Biochemist: A phenylalanine on one of the target's strands lies against two helices of our minibinder, with charged residues nearby. The target is a DUF2344 domain-containing protein from Pseudothermotoga, possibly just one domain of it.

Target sequence: MFAIVRYKKYGLIRFLSAIETSNAIERNLRRSGLPLIMTEGFHQKVKVSYLDPVPTGVINLALYVRIAFKNKVEALNKLKRTSLCGLYPVKLWWTEMNMNRLVTSYEFRLIIPKSSVDISRYDEEKPLEVPEKRKYGLVKDFFHQVSFDFKGDFAVIKYLQPKDKMVHAKYLYESILNRRDGFLLIECTEAFCNERPLSEILEESSWDTEC

Starting binder: KEESYEKLKEKFRERFPDIFEYIKTNDLSDKEKFVLLEFIIDKAHELKDEIESSDEALDAFVDILDEKN

Here is the predicted structure of the unmutated complex.
């Protein structure tokens, strides 16, 4: 049977690579004493799967992990007790769902000093080229539903990226920067299945939920 | 949600009184405001046993800055 666990990855831990992050999650799982299904073969690992990785340095609040269990147990509190600071399991759903087949996009928010940007320079029709990843198009092809808000002295920019069109956030914000101070923070806030948050779908489809 | 926001603000005032005093007694540059915001966001995630974006932490920090004025 399967459960999906939503981790948050924050603080200095956000600088771990995707591989280092998966290793840390596997260690959390192994140390928890839970009835885990292991992979077969020479090097047995916990049977887990992940959504698409986000760039190193991004706060990931949508780090969903699908875990194979031998049986249902009270798992979340044990995972919390053995978790690494900055890589924390917040919610668990018992479900057979394969989230990788459903997720179509990821939601991000960028926080930057208001004085560093001029949002009137934003042009969704601007060409965007990432030759090393063979990705070409317009800004609007890679960054969907871009919205701008101001909260005190900060600009907050929200957007969606289709999973097959993910590129570095710099291709959005560099065109609107009027300063090179380099202070910005990026969060991945949710995964979406078309127009619906994955957490909402999990809440509706799971037969049990741990908080 | 309003209770969660107010509870977060109170935890920050209790846990990090030196930061609040520094904010009250100094004119902060945009750079200093951003560094403090990043710290507050990091600590909000550490203090909260739930998934939320940084909206509440950002709003709380902006409110603290506005109370100075």
């Amino acid at each position: 049977m399967f459960a999906i666990v939503r981790y948050k990855k924050y603080g200095l831990i956000r600088f771990l690579s995707a591989i280092e992050t998966s290793n840390a999650i596997e260690r959390n799982l192994r140390r928890s004493g839970l009835p885990l299904i292991m992979t077969e073969g020479f090097h047995q690992k916990v049977k887990v799967s992940y959504l698409d990785p986000v760039p190193t340095g991004v706060i990931n609040l949508a780090l969903y992990v699908r875990i194979a269990f031998k049986n249902k147990v009270e798992a979340l509190n044990k995972l919390k007790r053995t978790s690494l600071c900055g890589l924390y399991p917040v919610k668990l759903w018992w479900t057979e769902m394969n989230m990788n087949r459903l997720v179509t996009s990821y939601e991000f928010r960028l926080i930057i000093p208001k004085s560093s940007v001029d949002i009137s320079r934003y042009d969704e029709e601007k060409p965007l080229e990432v030759p090393e990843k063979r990705k070409y198009g317009l800004v609007k092809d890679f960054f969907h539903q871009v919205s701008f808000d101001f909260k005190g002295d900060f600009a907050v920019i929200k957007y969606l990226q289709p999973k097959d069109k993910m590129v570095h956030a710099k291709y959005l914000y560099e065109s609107i920067l009027n300063r090179r101070d380099g202070f910005l923070l990026i969060e991945c806030t949710e995964a979406f299945c078309n127009e619906r948050p994955l957490s909402e779908i999990l809440e509706e489809s799971s037969w049990d939920t741990e908080c | 949600k309003e209770e969660s926001y107010e509870k977060l603000k109170e935890k920050f005032r209790e846990r990090f009184p030196d930061i609040f005093e520094y904010i009250k007694t100094n004119d902060l540059s945009d750079k200093e405001k951003f560094v403090l915001l990043e710290f507050i966001i990091d600590k909000a995630h550490e203090l909260k046993d739930e998934i939320e974006s940084s909206d509440e932490a950002l709003d709380a920090f902006v409110d603290i800055l506005d109370e100075k004025n």

Structural biologist: That is the target's F154. All the structures and binding outcomes we discuss are computed, and none is measured.

Biochemist: Take D55→E in binder helix 3, where the aspartate forms salt bridges with the target's R109, K151 and K158.

Structural biologist: The predicted effect is neutral, so the starting design remains the running best. Glutamate keeps the bridges to R109 and K151 but loses K158. Either acid seems to suit this basic patch.

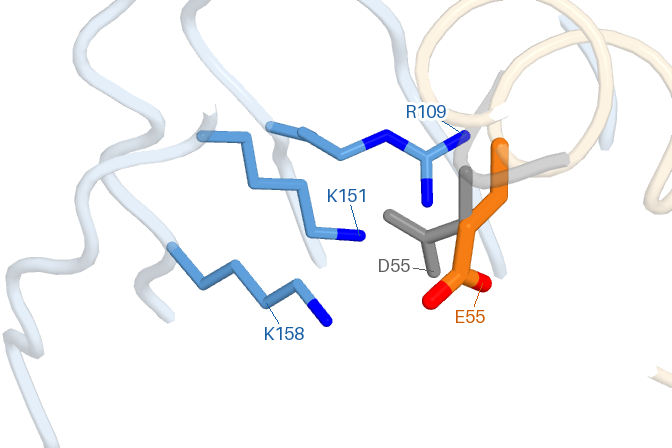
D55→E beside the target's R109, K151 and K158, with the old side chain gray, the new one orange and target residues blue. Only one of the repeated predictions is pictured each time, with dashes for its possible hydrogen bonds; the description keeps to bonds found in a majority of the models.

Biochemist: What about H45→N/D49→S? H45, in helix 2, packs against the target's Y10 and L61 and hydrogen-bonds to K8 and E187. D49, in the following loop, pairs with the target's K80 and touches Y88.

Structural biologist: This step is predicted to impair binding severely, and no reliable complex emerges. Losing the histidine ring may cost packing, but the two mutations cannot be separated.

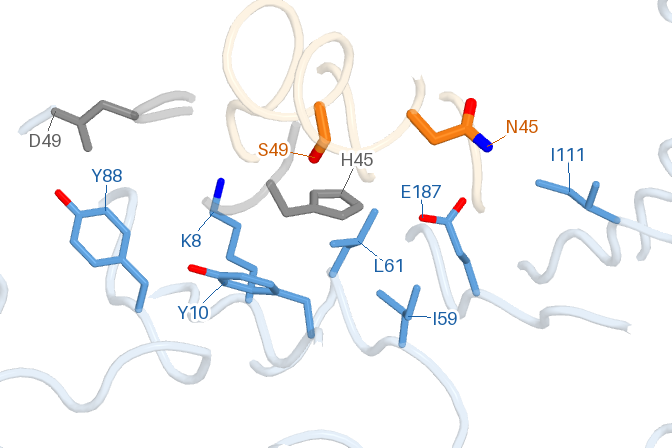
H45→N/D49→S overlaid on the earlier pose, near the target's K8, Y10, L61, Y88 and E187.

Biochemist: And L36→Q? That helix 2 leucine has no persistent contact with the target.

Structural biologist: It comes out ahead in the prediction and becomes the running best. Glutamine makes no lasting contact either, but the binder's D30 gains packing against the target's P113 and hydrogen bonds to the backbone of K114 and S115. The benefit is presumably indirect.

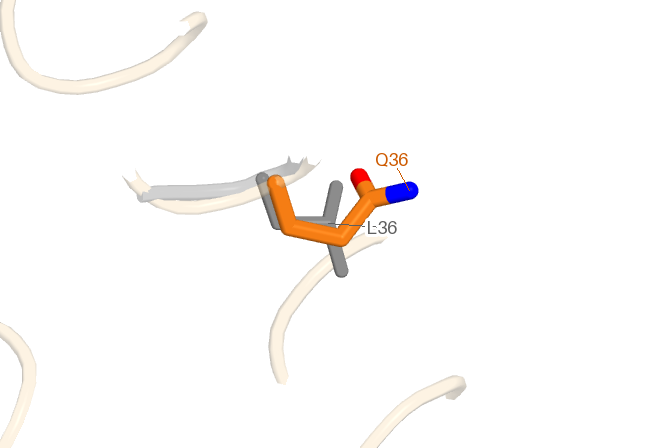
L36→Q, with no target residue close enough to draw.

Biochemist: Next door, V35→A shortens a side chain resting on the target's F183.

Structural biologist: The predicted effect is negative. Alanine no longer reaches F183, and the binder's D30 loses its hold on P113 and K114. Valine's extra methyl groups probably help seat this end of helix 2.

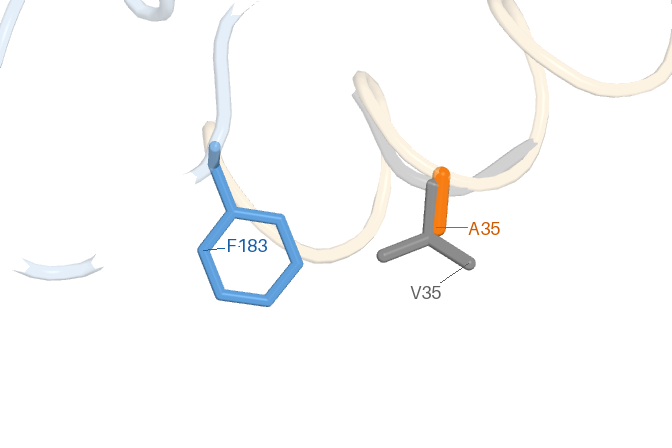
V35→A beside the target's F183.

Biochemist: How does D49→W/L58→Q fare? D49 meets the target's K80 and Y88, while L58, in helix 3, packs against K151 and F154.

Structural biologist: It falls far behind in the prediction, with no dependable binding mode. A polar amide may suit F154 poorly, or tryptophan may crowd the loop; this step cannot say which.

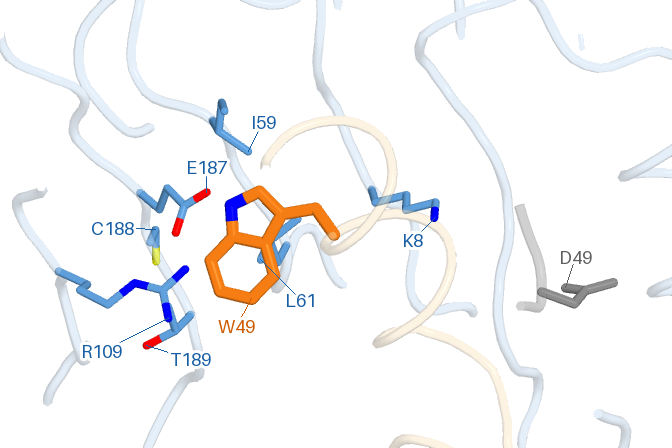
D49→W overlaid on the earlier pose, near the target's K8, I59, L61, R109 and E187.

Biochemist: E46→A trims a helix 2 glutamate lying against the target's Y10. What happens?

Structural biologist: It is predicted to impair binding. Alanine still touches Y10, so the local contacts offer little explanation. Farther away, the binder's D30 loses P113 and its backbone hydrogen bonds, which may reflect a shifted helix.

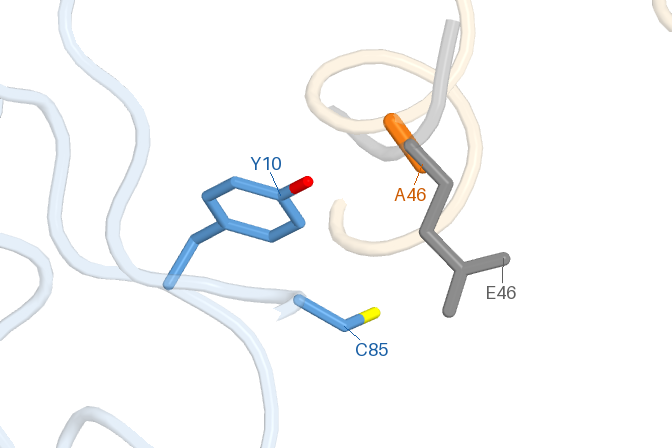
E46→A with the target's Y10 and C85.

Biochemist: Now F34→Y/K48→E. F34, in helix 2, nestles among the target's I111, P113, F154, F183, L184 and L185. K48, in the loop, touches Y88 and makes a backbone hydrogen bond to K8.

Structural biologist: The pair comes out behind in the prediction. Tyrosine hydrogen-bonds to the backbone of L184 and L185 but loses I111, while glutamate keeps K8 and loses Y88. Burying a hydroxyl may cost more than those bonds repay, though either mutation could be responsible.

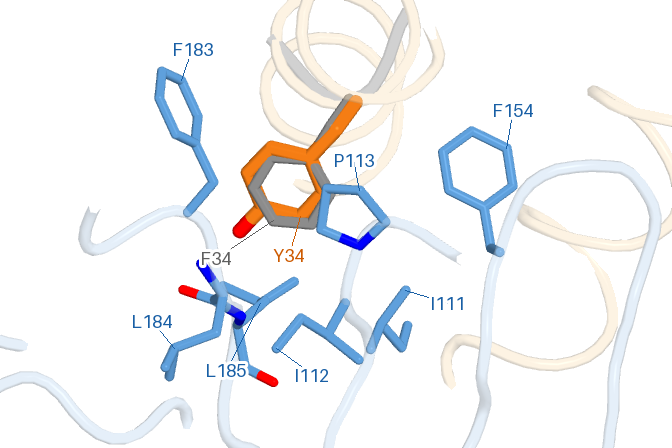
F34→Y among the target's I111, P113, F154, F183, L184 and L185.

Biochemist: What of D49→M alone, replacing the aspartate that binds the target's K80 and Y88?

Structural biologist: It is predicted to improve binding greatly, and joins Q36 in the running best. Methionine has no stable target contact, but helix 3 gains some: S54 adds a backbone hydrogen bond to the target's E187, L58 reaches I111, and D59 packs against K151. Releasing the loop may let that helix settle better. Serine and tryptophan came with other mutations, so we cannot tell whether methionine is special.

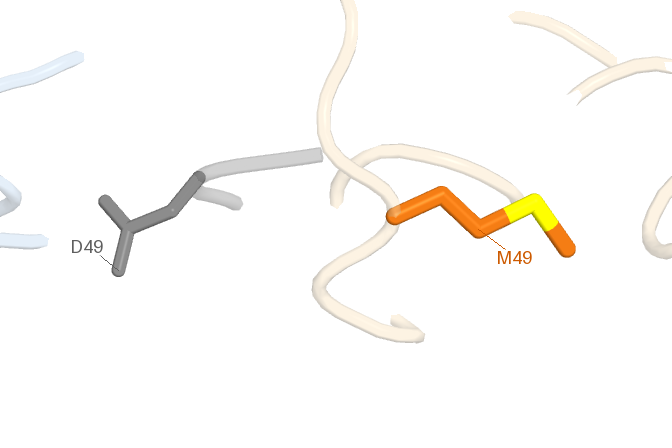
D49→M with the old binder overlaid on the new pose and no target residue close enough to draw.

Biochemist: Then L58→A, where leucine now touches the target's I111, K151 and F154?

Structural biologist: The predicted effect is strongly negative, leaving no trustworthy pose. Alanine is probably too small to cover that surface. A need for nonpolar bulk would also fit the earlier result with glutamine.

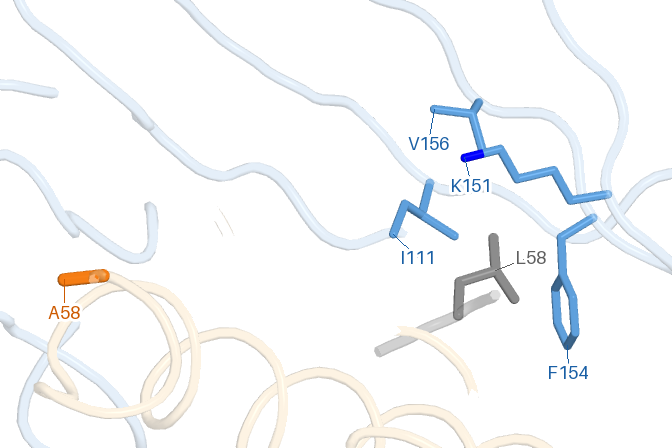
L58→A overlaid on the earlier pose, with the target's I111, K151, F154 and V156.

Biochemist: Consider K33→R/F34→L. The helix 2 lysine forms a salt bridge with the target's D153, and F34 fills the hydrophobic pocket beside F154.

Structural biologist: Together they are predicted to impair binding sharply. Arginine keeps the bridge and adds packing against F154, while leucine touches the same residues as phenylalanine. Those contacts don't explain the drop, though leucine may fill the pocket less snugly.

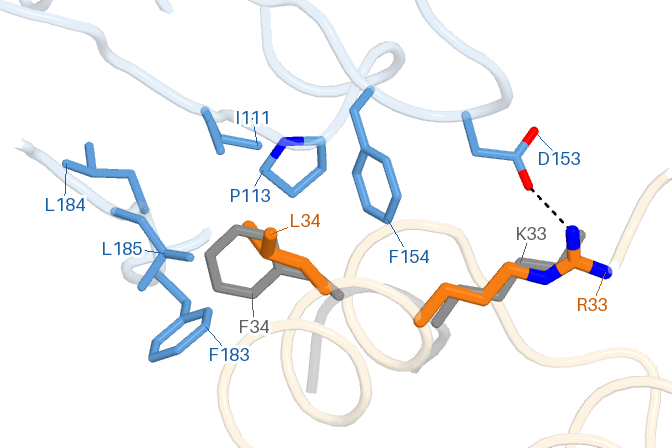
K33→R/F34→L with the target's D153, F154 and neighboring I111, P113, F183, L184 and L185.

Biochemist: And D30→M? This helix 2 aspartate packs against the target's P113 and D153 and hydrogen-bonds to K114 and S115.

Structural biologist: It lands far behind in the prediction, without a credible docking arrangement. A carboxylate is well suited to accepting hydrogen bonds from backbone amides and a serine hydroxyl, and methionine probably cannot replace that anchor.

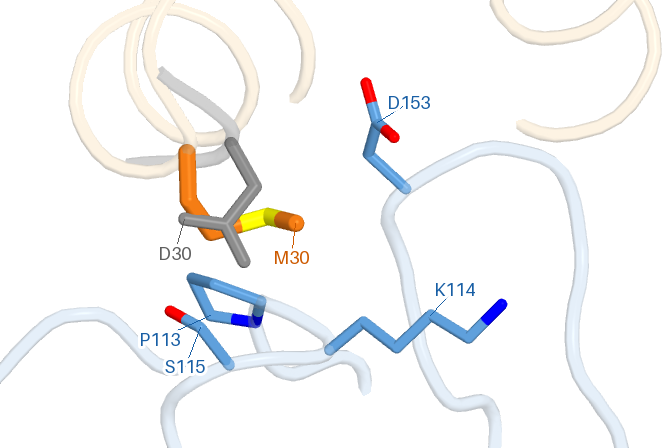
D30→M overlaid on the earlier pose, beside the target's P113, K114, S115 and D153.

Biochemist: What does F34→L do by itself, taking the ring out of the pocket between the target's P113, F154 and F183?

Structural biologist: The predicted effect is heavily negative, and the binder finds no convincing placement. So leucine can cause a large loss without arginine at 33. The pocket seems to need the size and flat shape of the ring.

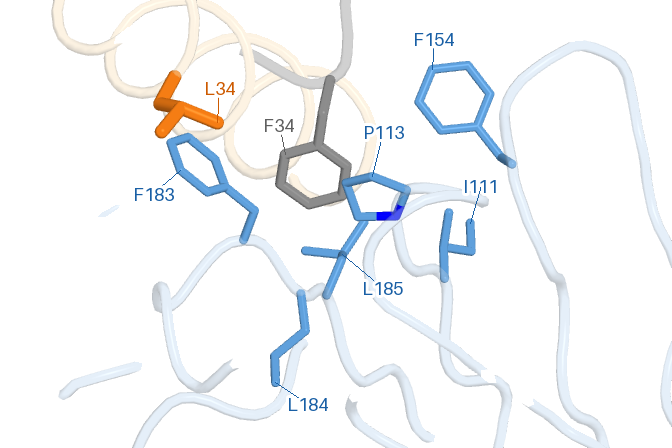
F34→L overlaid on the earlier pose, among the target's I111, P113, F154, F183, L184 and L185.

Biochemist: How about P17→G/D55→E? P17, in helix 1, makes no regular target contact, and D55 currently pairs with the target's R109 and K158.

Structural biologist: This step is predicted to improve binding, and both mutations enter the running best. Glycine stays out of contact. Glutamate bridges R109, K151 and K158 and packs against K151 and V156, despite approaching the target's acidic D149. Its longer reach may help, but D55→E alone was neutral in the starting design, so glycine or the intervening mutations may matter too.

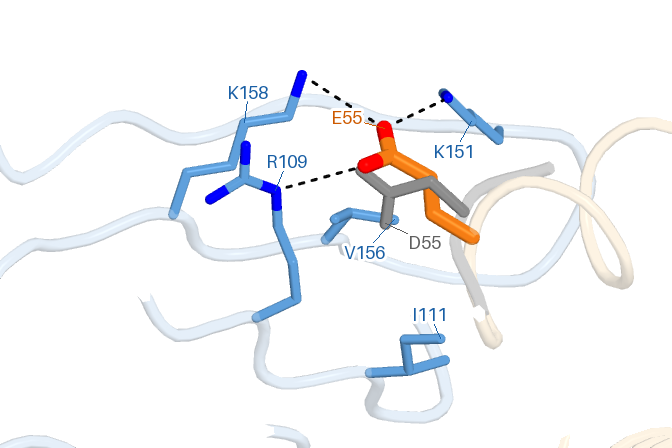
D55→E with the target's R109, I111, K151, V156 and K158.

Biochemist: Now K33→N/S54→Y. K33 pairs with the target's D153, and S54, in helix 3, hydrogen-bonds to E187 through both side chain and backbone.

Structural biologist: It comes out far behind in the prediction. Asparagine trades the salt bridge for a hydrogen bond. Tyrosine keeps only the backbone bond and packs against the target's Y10, I59, L185 and E187, while the binder's L58 loses I111. The ring may displace helix 3, but the lost charge could also contribute.

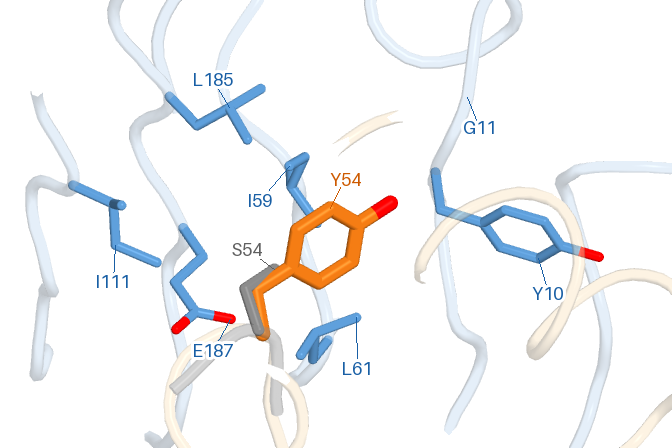
S54→Y among the target's Y10, G11, I59, L61, I111, L185 and E187.

Biochemist: And L37→M, at the helix 2 leucine lying against the target's F154?

Structural biologist: The predicted effect is negative. Methionine still touches F154, while the binder's K31 loses a hydrogen bond to the target's S115. Branched leucine may fit the ring better than a flexible chain, though the contacts leave that uncertain.

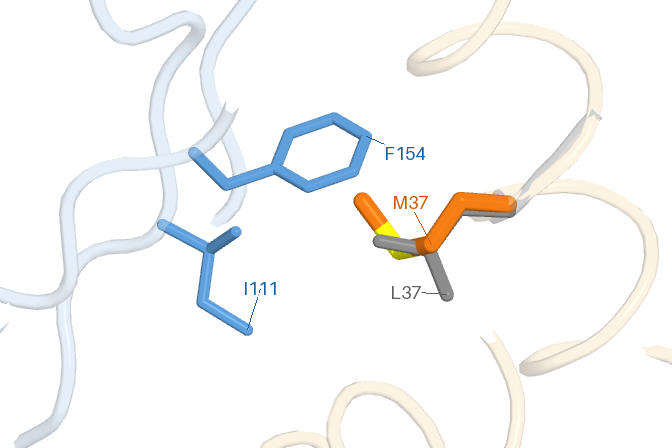
L37→M beside the target's I111 and F154.

Biochemist: Which design is best overall?

Structural biologist: The one carrying P17→G/L36→Q/D49→M/D55→E. It comes out far ahead of the start in the prediction, with a confidently modelled interface.

Final binder: KEESYEKLKEKFRERFGDIFEYIKTNDLSDKEKFVQLEFIIDKAHELKMEIESSEEALDAFVDILDEKN

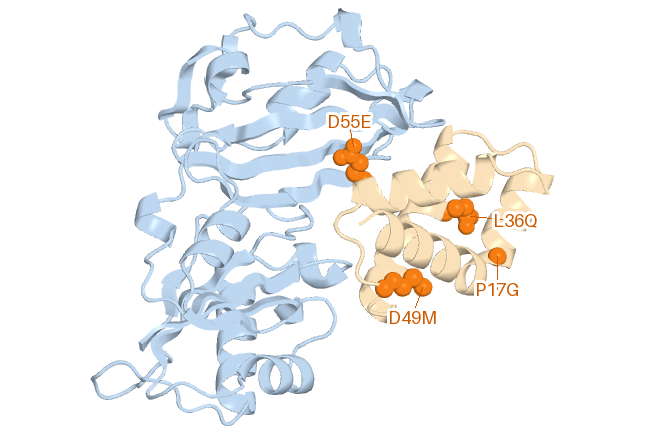
The final complex, with the target pale blue, the binder pale orange and side chains that differ from the start as orange spheres.

Biochemist: So what does this target want from a binder?

Structural biologist: The predictions favor a hydrophobic center, with phenylalanine at binder position 34 filling the pocket, leucines at 37 and 58 against the target's F154, and valine at 35 on F183. Around it, they favor aspartate at 30 for the target's K114 and S115, and an acid at 55 for R109, K151 and K158. The binder's K33, H45 and S54 seem worth keeping, though they changed only alongside other mutations. Away from direct contact, glutamine at 36 and methionine at 49 are preferred, even at the cost of a salt bridge. The predictions argue against shrinking the central side chains, trimming E46 to alanine, or replacing the polar anchor at 30 with a greasy residue.